# Mutating a nanobody against a Microbulbifer thioredoxin domain protein

The target is a thioredoxin domain-containing protein from Microbulbifer.

Target sequence: MKITLVKKILADGSPCAKCRDVQQKLEENDQLRFIDQTLIADMRDEQSPGLQLARKYNVERAPFFVVEEEGREPQIYTVYFKLVKDVLQKKAEESKLAS

Starting nanobody, numbered sequentially rather than by an antibody scheme: QVQLVESGGGLVQAGGSLRLSCAASGRTSSIAAMGWFRQAQGKEREFVATINLRNGRTYYTNSVKGRFTISRDDATNTVYLQMNSLKPEDTAIYYCAANTLIYADYTPTTTYPDYWGQGTQVTVSS

All structures and binding effects here are computed predictions that only experiments could confirm.

## The edge of the CDR3 loop

Design 1 changes the binder's Asp105 and Thr109, which only graze the target's Pro49 and Arg44, respectively. If D105R and T109N go in together, does binding go down?

Prediction: No, it holds about steady. Arg105 rests against Pro49, Asn109 finds no lasting partner, and the binder's Ile102 loses a backbone hydrogen bond to the target's Thr38. These peripheral positions seem tolerant, but the starting nanobody remains the best design so far.

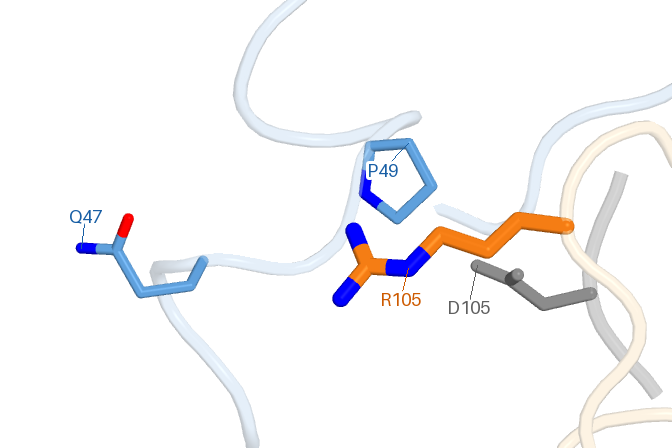
D105R beside the target's Gln47 and Pro49, with the old side chain in gray, the new one in orange and target residues in blue. Here and below, any dashes link polar atoms that lie close in one sampled model; a bond that most other predictions lack is treated as absent in the text.

## Position 54 in CDR2

The binder's Arg54 hydrogen-bonds to the target's backbone at Leu32 and Ile35 and lies against its Arg33. Does R54E, in design 2, weaken or strengthen the grip?

Prediction: It weakens it greatly. No reliable binding pose emerges. Arginine can donate hydrogen bonds to backbone carbonyl oxygens, while the shorter, negatively charged glutamate cannot, which probably explains the loss.

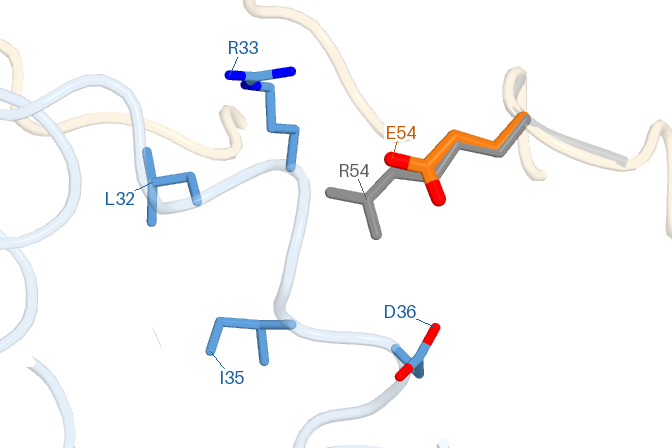
R54E laid onto the earlier pose, with the target's Leu32, Arg33, Ile35 and Asp36.

Design 3 replaces the same backbone-binding arginine with lysine. Does R54K enhance binding?

Prediction: No, it reduces binding. Lys54 makes no stable contact, and the binder's Ile102 again loses a backbone hydrogen bond to the target's Thr38. Positive charge alone appears insufficient, perhaps because lysine lacks the broad, flat guanidinium group that lets arginine bridge neighboring carbonyls.

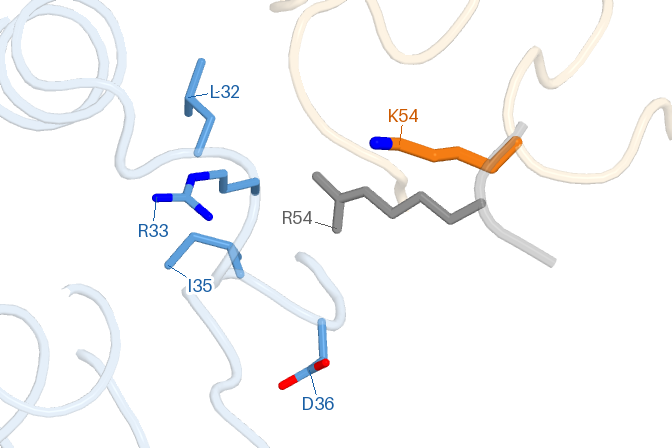
R54K near the target's Leu32, Arg33, Ile35 and Asp36.

Design 4 puts a branched hydrocarbon where the binder's Arg54 meets the target's Leu32, Arg33 and Ile35. How does R54I rate as a modification?

Prediction: Very harmful, most likely. The nanobody can no longer be placed with confidence. Isoleucine's side chain forms no hydrogen bonds, so it presumably leaves this stretch of target backbone unpartnered.

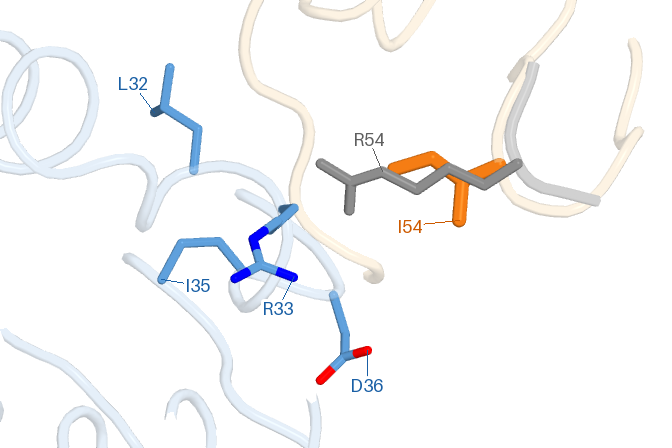
R54I overlaid on the earlier pose beside the target's Leu32, Arg33 and Ile35.

## CDR3 between the target's strand and helix

The binder's Ile102 pairs backbone to backbone with Thr38 in a target strand. Next to it, the binder's Tyr103 hydrogen-bonds to the target's Lys7 and covers Thr38 and Ile40. Is design 5, with I102M and Y103D, a stronger or weaker binder than the best design so far?

Prediction: Much weaker. Its bound position is uncertain. Trading an aromatic ring for a small acid may strip away packing, and methionine lacks the branching that suits isoleucine to strands. Either mutation could be responsible.

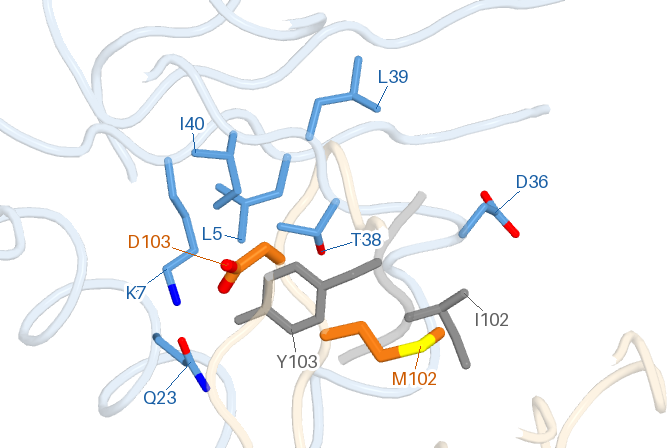
I102M and Y103D on the earlier pose, with target residues including Lys7, Thr38 and Ile40.

The binder's Leu101 nestles among the target's Leu5, Gln23, Leu32, Ile35 and Thr38. Is the binder improved by L101F in design 6?

Prediction: It appears not; binding worsens sharply. The model offers no convincing complex. Phenylalanine is also hydrophobic, so the likely problem is fitting its larger, rigid ring into a pocket that suits leucine.

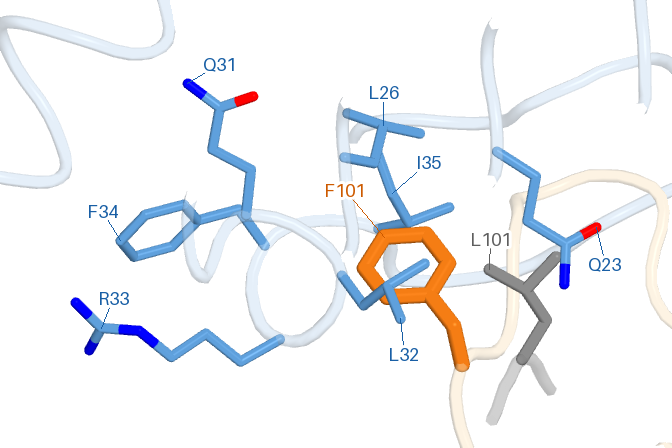
L101F on the earlier pose, among target residues including Gln23, Leu26, Leu32 and Ile35.

The binder's Asp114 only brushes the target's Gln23. If design 7 introduces D114N, does binding go down?

Prediction: Yes, it drops steeply. No dependable pose remains, which such a faint contact does not explain. Asparagine is about the same size but neutral, so the acidic group may matter, perhaps in shaping the loop.

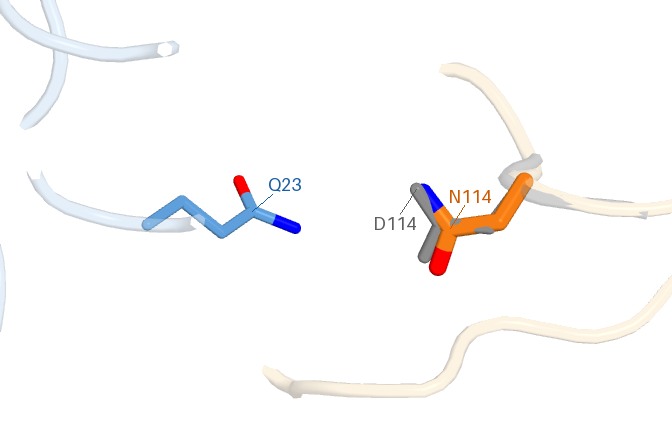
D114N laid onto the earlier pose near the target's Gln23.

The binder's Thr100 hydrogen-bonds to the target's Gln23 and leans on its Leu32. Design 8 changes it along with the binder's Asp114, which skims that same glutamine. Do T100G and D114Y weaken or strengthen the grip?

Prediction: They weaken it greatly. The complex is left poorly defined. Glycine removes a side chain and may loosen the loop, while tyrosine replaces a small acid with a bulky ring. Their effects cannot be separated here.

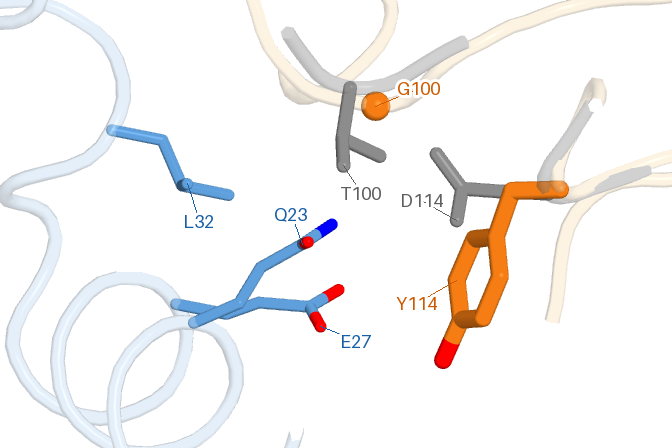
T100G and D114Y on the earlier pose, with the target's Gln23, Glu27 and Leu32.

Design 9 changes only the binder's Asp114, with its light touch on the target's Gln23. Does D114Q enhance binding?

Prediction: No, it reduces binding severely. Again there is no trustworthy pose. Neutral amides of two different lengths now fare similarly, supporting the idea that aspartate's charge matters.

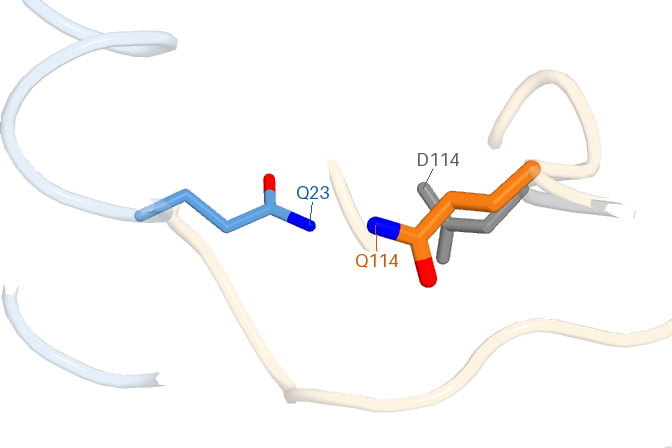
D114Q overlaid on the earlier pose beside the target's Gln23.

Design 10 returns to the binder's Leu101, in the pocket lined by the target's Leu5, Leu32 and Ile35. How does L101Y rate?

Prediction: Very harmful, most likely. The nanobody finds no clear seat. As with phenylalanine, the ring is probably too bulky, and burying a hydroxyl could add a further cost.

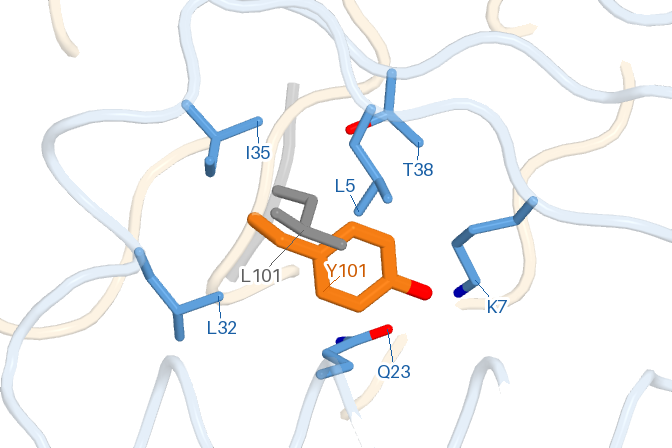
L101Y on the earlier pose, among target residues including Leu5, Leu32, Ile35 and Thr38.

## CDR2 and the target's backbone

Design 11 swaps out the binder's Arg54, partner to the target's backbone at Leu32 and Ile35. Is the R54Y variant stronger or weaker than the best design so far?

Prediction: Far weaker. Its placement is unresolved. Tyrosine can donate a hydrogen bond, but like the other replacements it apparently cannot match arginine's combination of reach, charge and bonding geometry.

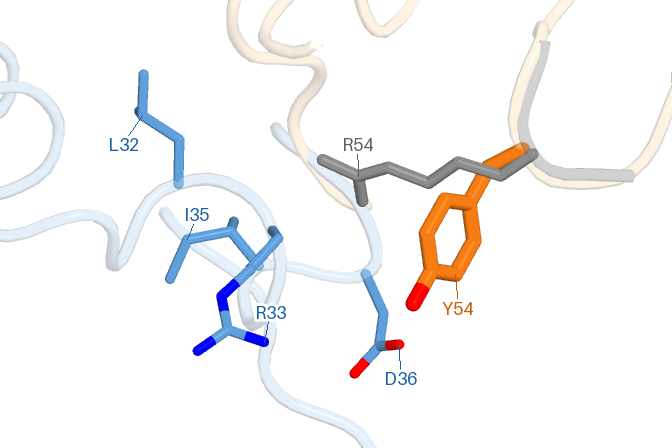
R54Y laid onto the earlier pose near the target's Leu32, Arg33 and Ile35.

## Along the CDR3 loop

The binder's Thr110 has only glancing contact with the target's Ile9, Ile40, Asp42 and Arg44. Is the binder improved by T110P in design 12?

Prediction: It appears so. Pro110 has no persistent target contact, and the binder's Ile102 loses a hydrogen bond to the target's Thr38, although their backbone pairing survives. The gain may instead come from proline restricting the loop to a suitable shape. T110P is carried forward in the best design so far.

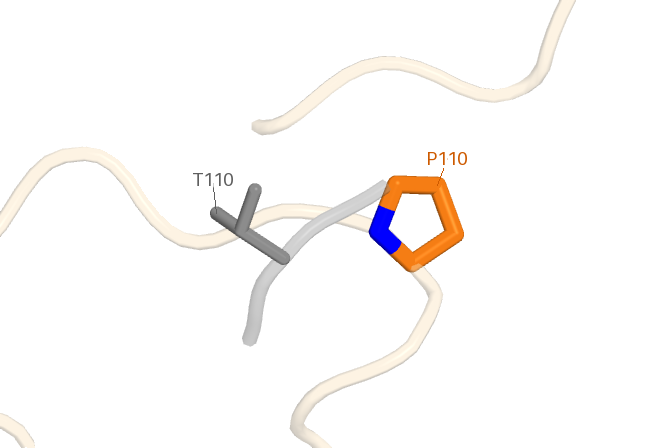
T110P, with the old binder laid onto the new pose and no target residue close enough to draw.

In this background, the binder's Asp114 hydrogen-bonds to the target's Gln23, while its Ile102 still pairs with the target's Thr38. Is design 13, adding I102T and D114N, stronger or weaker than the best design so far?

Prediction: Much weaker. No credible bound arrangement appears. D114N was damaging by itself earlier and could account for this, so the effect of a more polar residue at 102 stays unknown.

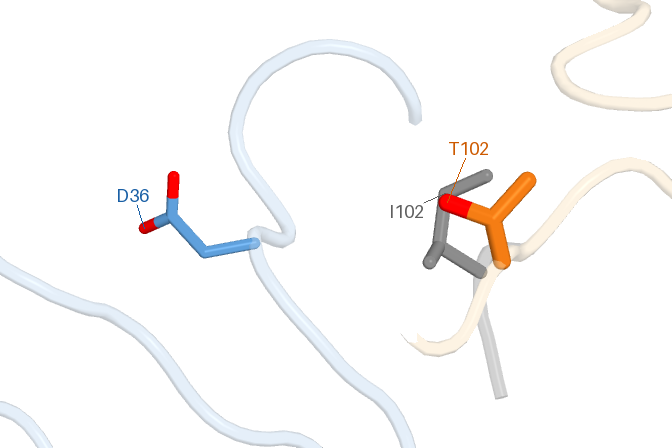
I102T overlaid on the earlier pose near the target's Asp36.

Design 14 alters the binder's Leu101, seated in the target's largely hydrophobic pocket, and its Asp114, bonded to the target's Gln23. Do L101K and D114T weaken or strengthen the grip?

Prediction: They weaken it drastically. The model cannot settle on a pose. Burying lysine's charge among oily side chains is probably costly, but the acid at 114 is also gone, so neither mutation can take sole blame.

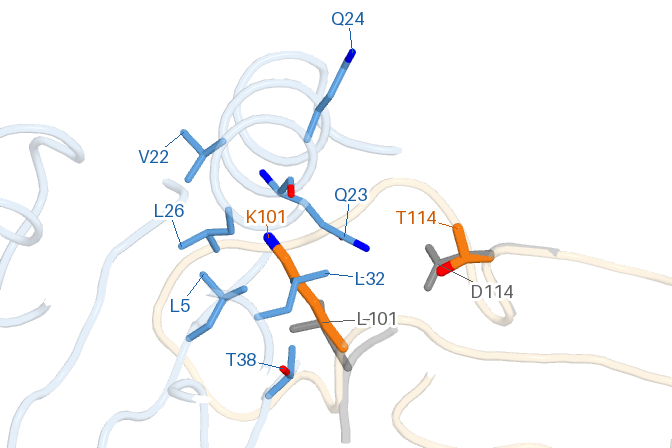
L101K and D114T on the earlier pose, with target residues including Leu5, Gln23 and Leu32.

Design 15 changes only the binder's Thr100, which hydrogen-bonds to the target's Gln23 and touches its Leu32. Does T100L enhance binding?

Prediction: No, binding is essentially unaltered. Leu100 keeps the contact with Leu32 but gives up the hydrogen bond. Either that bond contributes little or leucine's hydrophobic surface compensates. The best design so far keeps threonine.

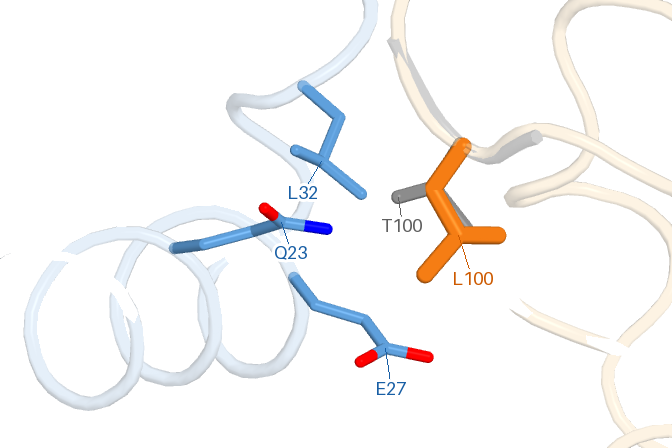
T100L beside the target's Gln23, Glu27 and Leu32.

The binder's Pro113 has no lasting contact with the target. How does P113V, in design 16, rate?

Prediction: Highly beneficial, most likely. Val113 makes no stable contact either, but the interface shifts elsewhere. The binder's Arg27 gains a salt bridge to the target's Glu27, and its Ala104 and Thr111 settle against the target's Gln37 and Ile9, respectively. Meanwhile, the binder's Leu101 loses contact with the target's Leu5, and its Tyr115 loses a hydrogen bond to Glu27.

Removing proline's constraint plausibly lets the loop sit better, so rigidity may help at one position and hinder nearby. P113V joins T110P in the best design so far.

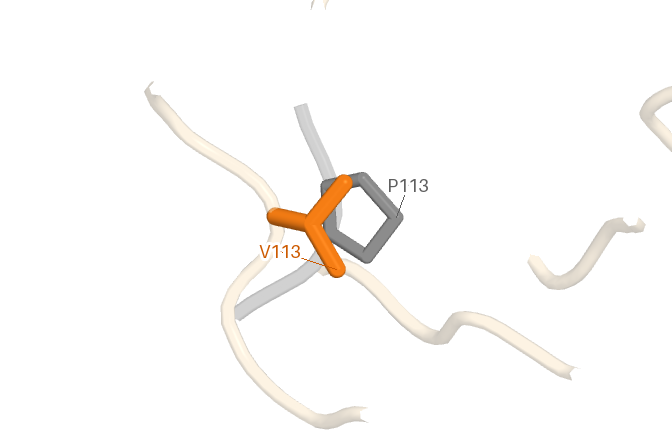
P113V, with no target residue close enough to draw.

## CDR1 and CDR3 around the target's Glu27 and Thr38

The binder's Arg27, in CDR1, forms that salt bridge with the target's Glu27. Its Ala104 touches the target's Gln37 and pairs with the backbone of Thr38. Is design 17, with R27K and A104V, stronger or weaker than the best design so far?

Prediction: Stronger. Lys27 loses the salt bridge and finds no steady replacement, while Val104 keeps alanine's contacts. Nearby, the binder's Tyr106 gains hydrogen bonds to the target's Asp42 and Asp45 and presses against Asp42. Valine favors strand conformations and may help position Tyr106, though neither mutation is tested alone. Both are carried forward.

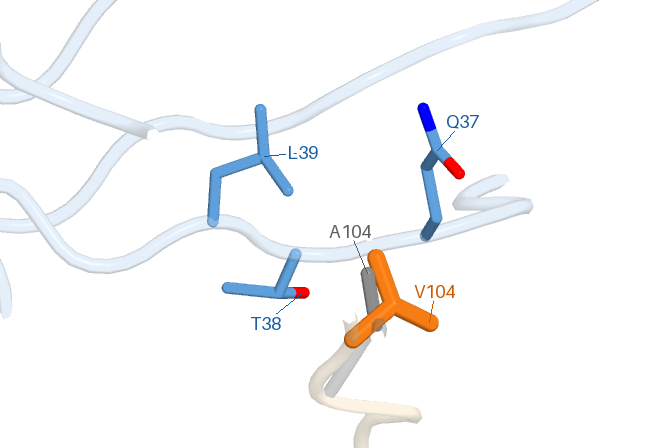
A104V beside the target's Gln37, Thr38 and Leu39.

The binder's Thr100 still engages the target's Gln23 and Leu32, and its Asp105 now rests on the target's Pro49. Is the binder improved by T100K and D105T in design 18?

Prediction: It appears not; binding worsens. Lys100 keeps the Leu32 contact and trades the Gln23 hydrogen bond for packing and a salt bridge with the target's Glu27. Thr105 scarcely reaches Pro49, and the binder's Tyr106 loses its contacts with the target's Ile40 and Asp42. Those losses may outweigh the new salt bridge, whichever mutation causes them. Neither is kept.

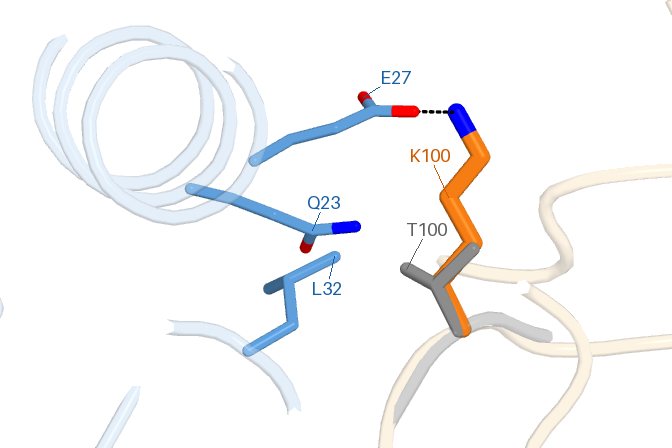
T100K beside the target's Gln23, Glu27 and Leu32.

## The whole interface

The best design overall is design 17, carrying R27K, A104V, T110P and P113V. It is predicted to bind far better than the starting nanobody, and its interface is modelled with confidence.

Final sequence: QVQLVESGGGLVQAGGSLRLSCAASGKTSSIAAMGWFRQAQGKEREFVATINLRNGRTYYTNSVKGRFTISRDDATNTVYLQMNSLKPEDTAIYYCAANTLIYVDYTPTPTYVDYWGQGTQVTVSS

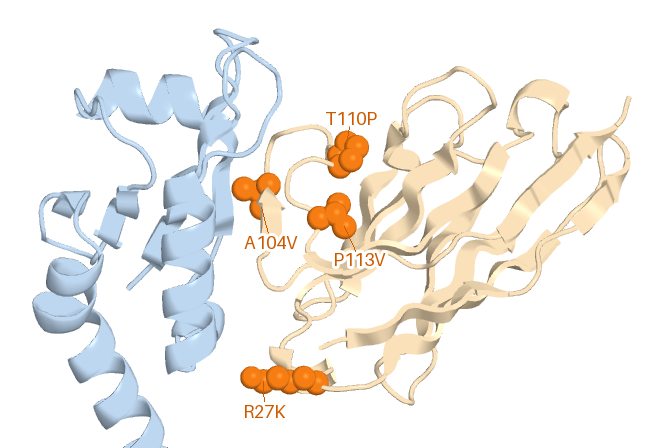
The final complex, with the target in pale blue, the binder in pale orange and side chains that differ from the start as orange spheres.

The predictions favor a binder whose CDR3 pairs with the backbone of the target's Thr38 through positions 102 and 104, here the branched isoleucine and valine. Tyrosines supply both packing and hydrogen bonds: the binder's Tyr103 meets the target's Lys7 and Ile40, its Tyr106 reaches the target's Asp42 and Asp45, and its Tyr112 covers the target's Ile9 and Pro15 while bonding to the backbone of Lys8 and Cys16. The case for these rings rests mainly on modelled contacts, since none is mutated alone.

The clearest predicted preferences in the binder are arginine at 54 for backbone hydrogen bonding, leucine at 101 for the hydrophobic pocket, and aspartate at 114 beside the target's Gln23. Proline at 110 and valine at 113 are also favored, probably through loop shape, while position 100 accepts threonine or leucine. The predictions argue against replacing Arg54, even with lysine, putting aromatic rings at 101, neutralizing Asp114, or gaining a salt bridge at the expense of Tyr106's contacts.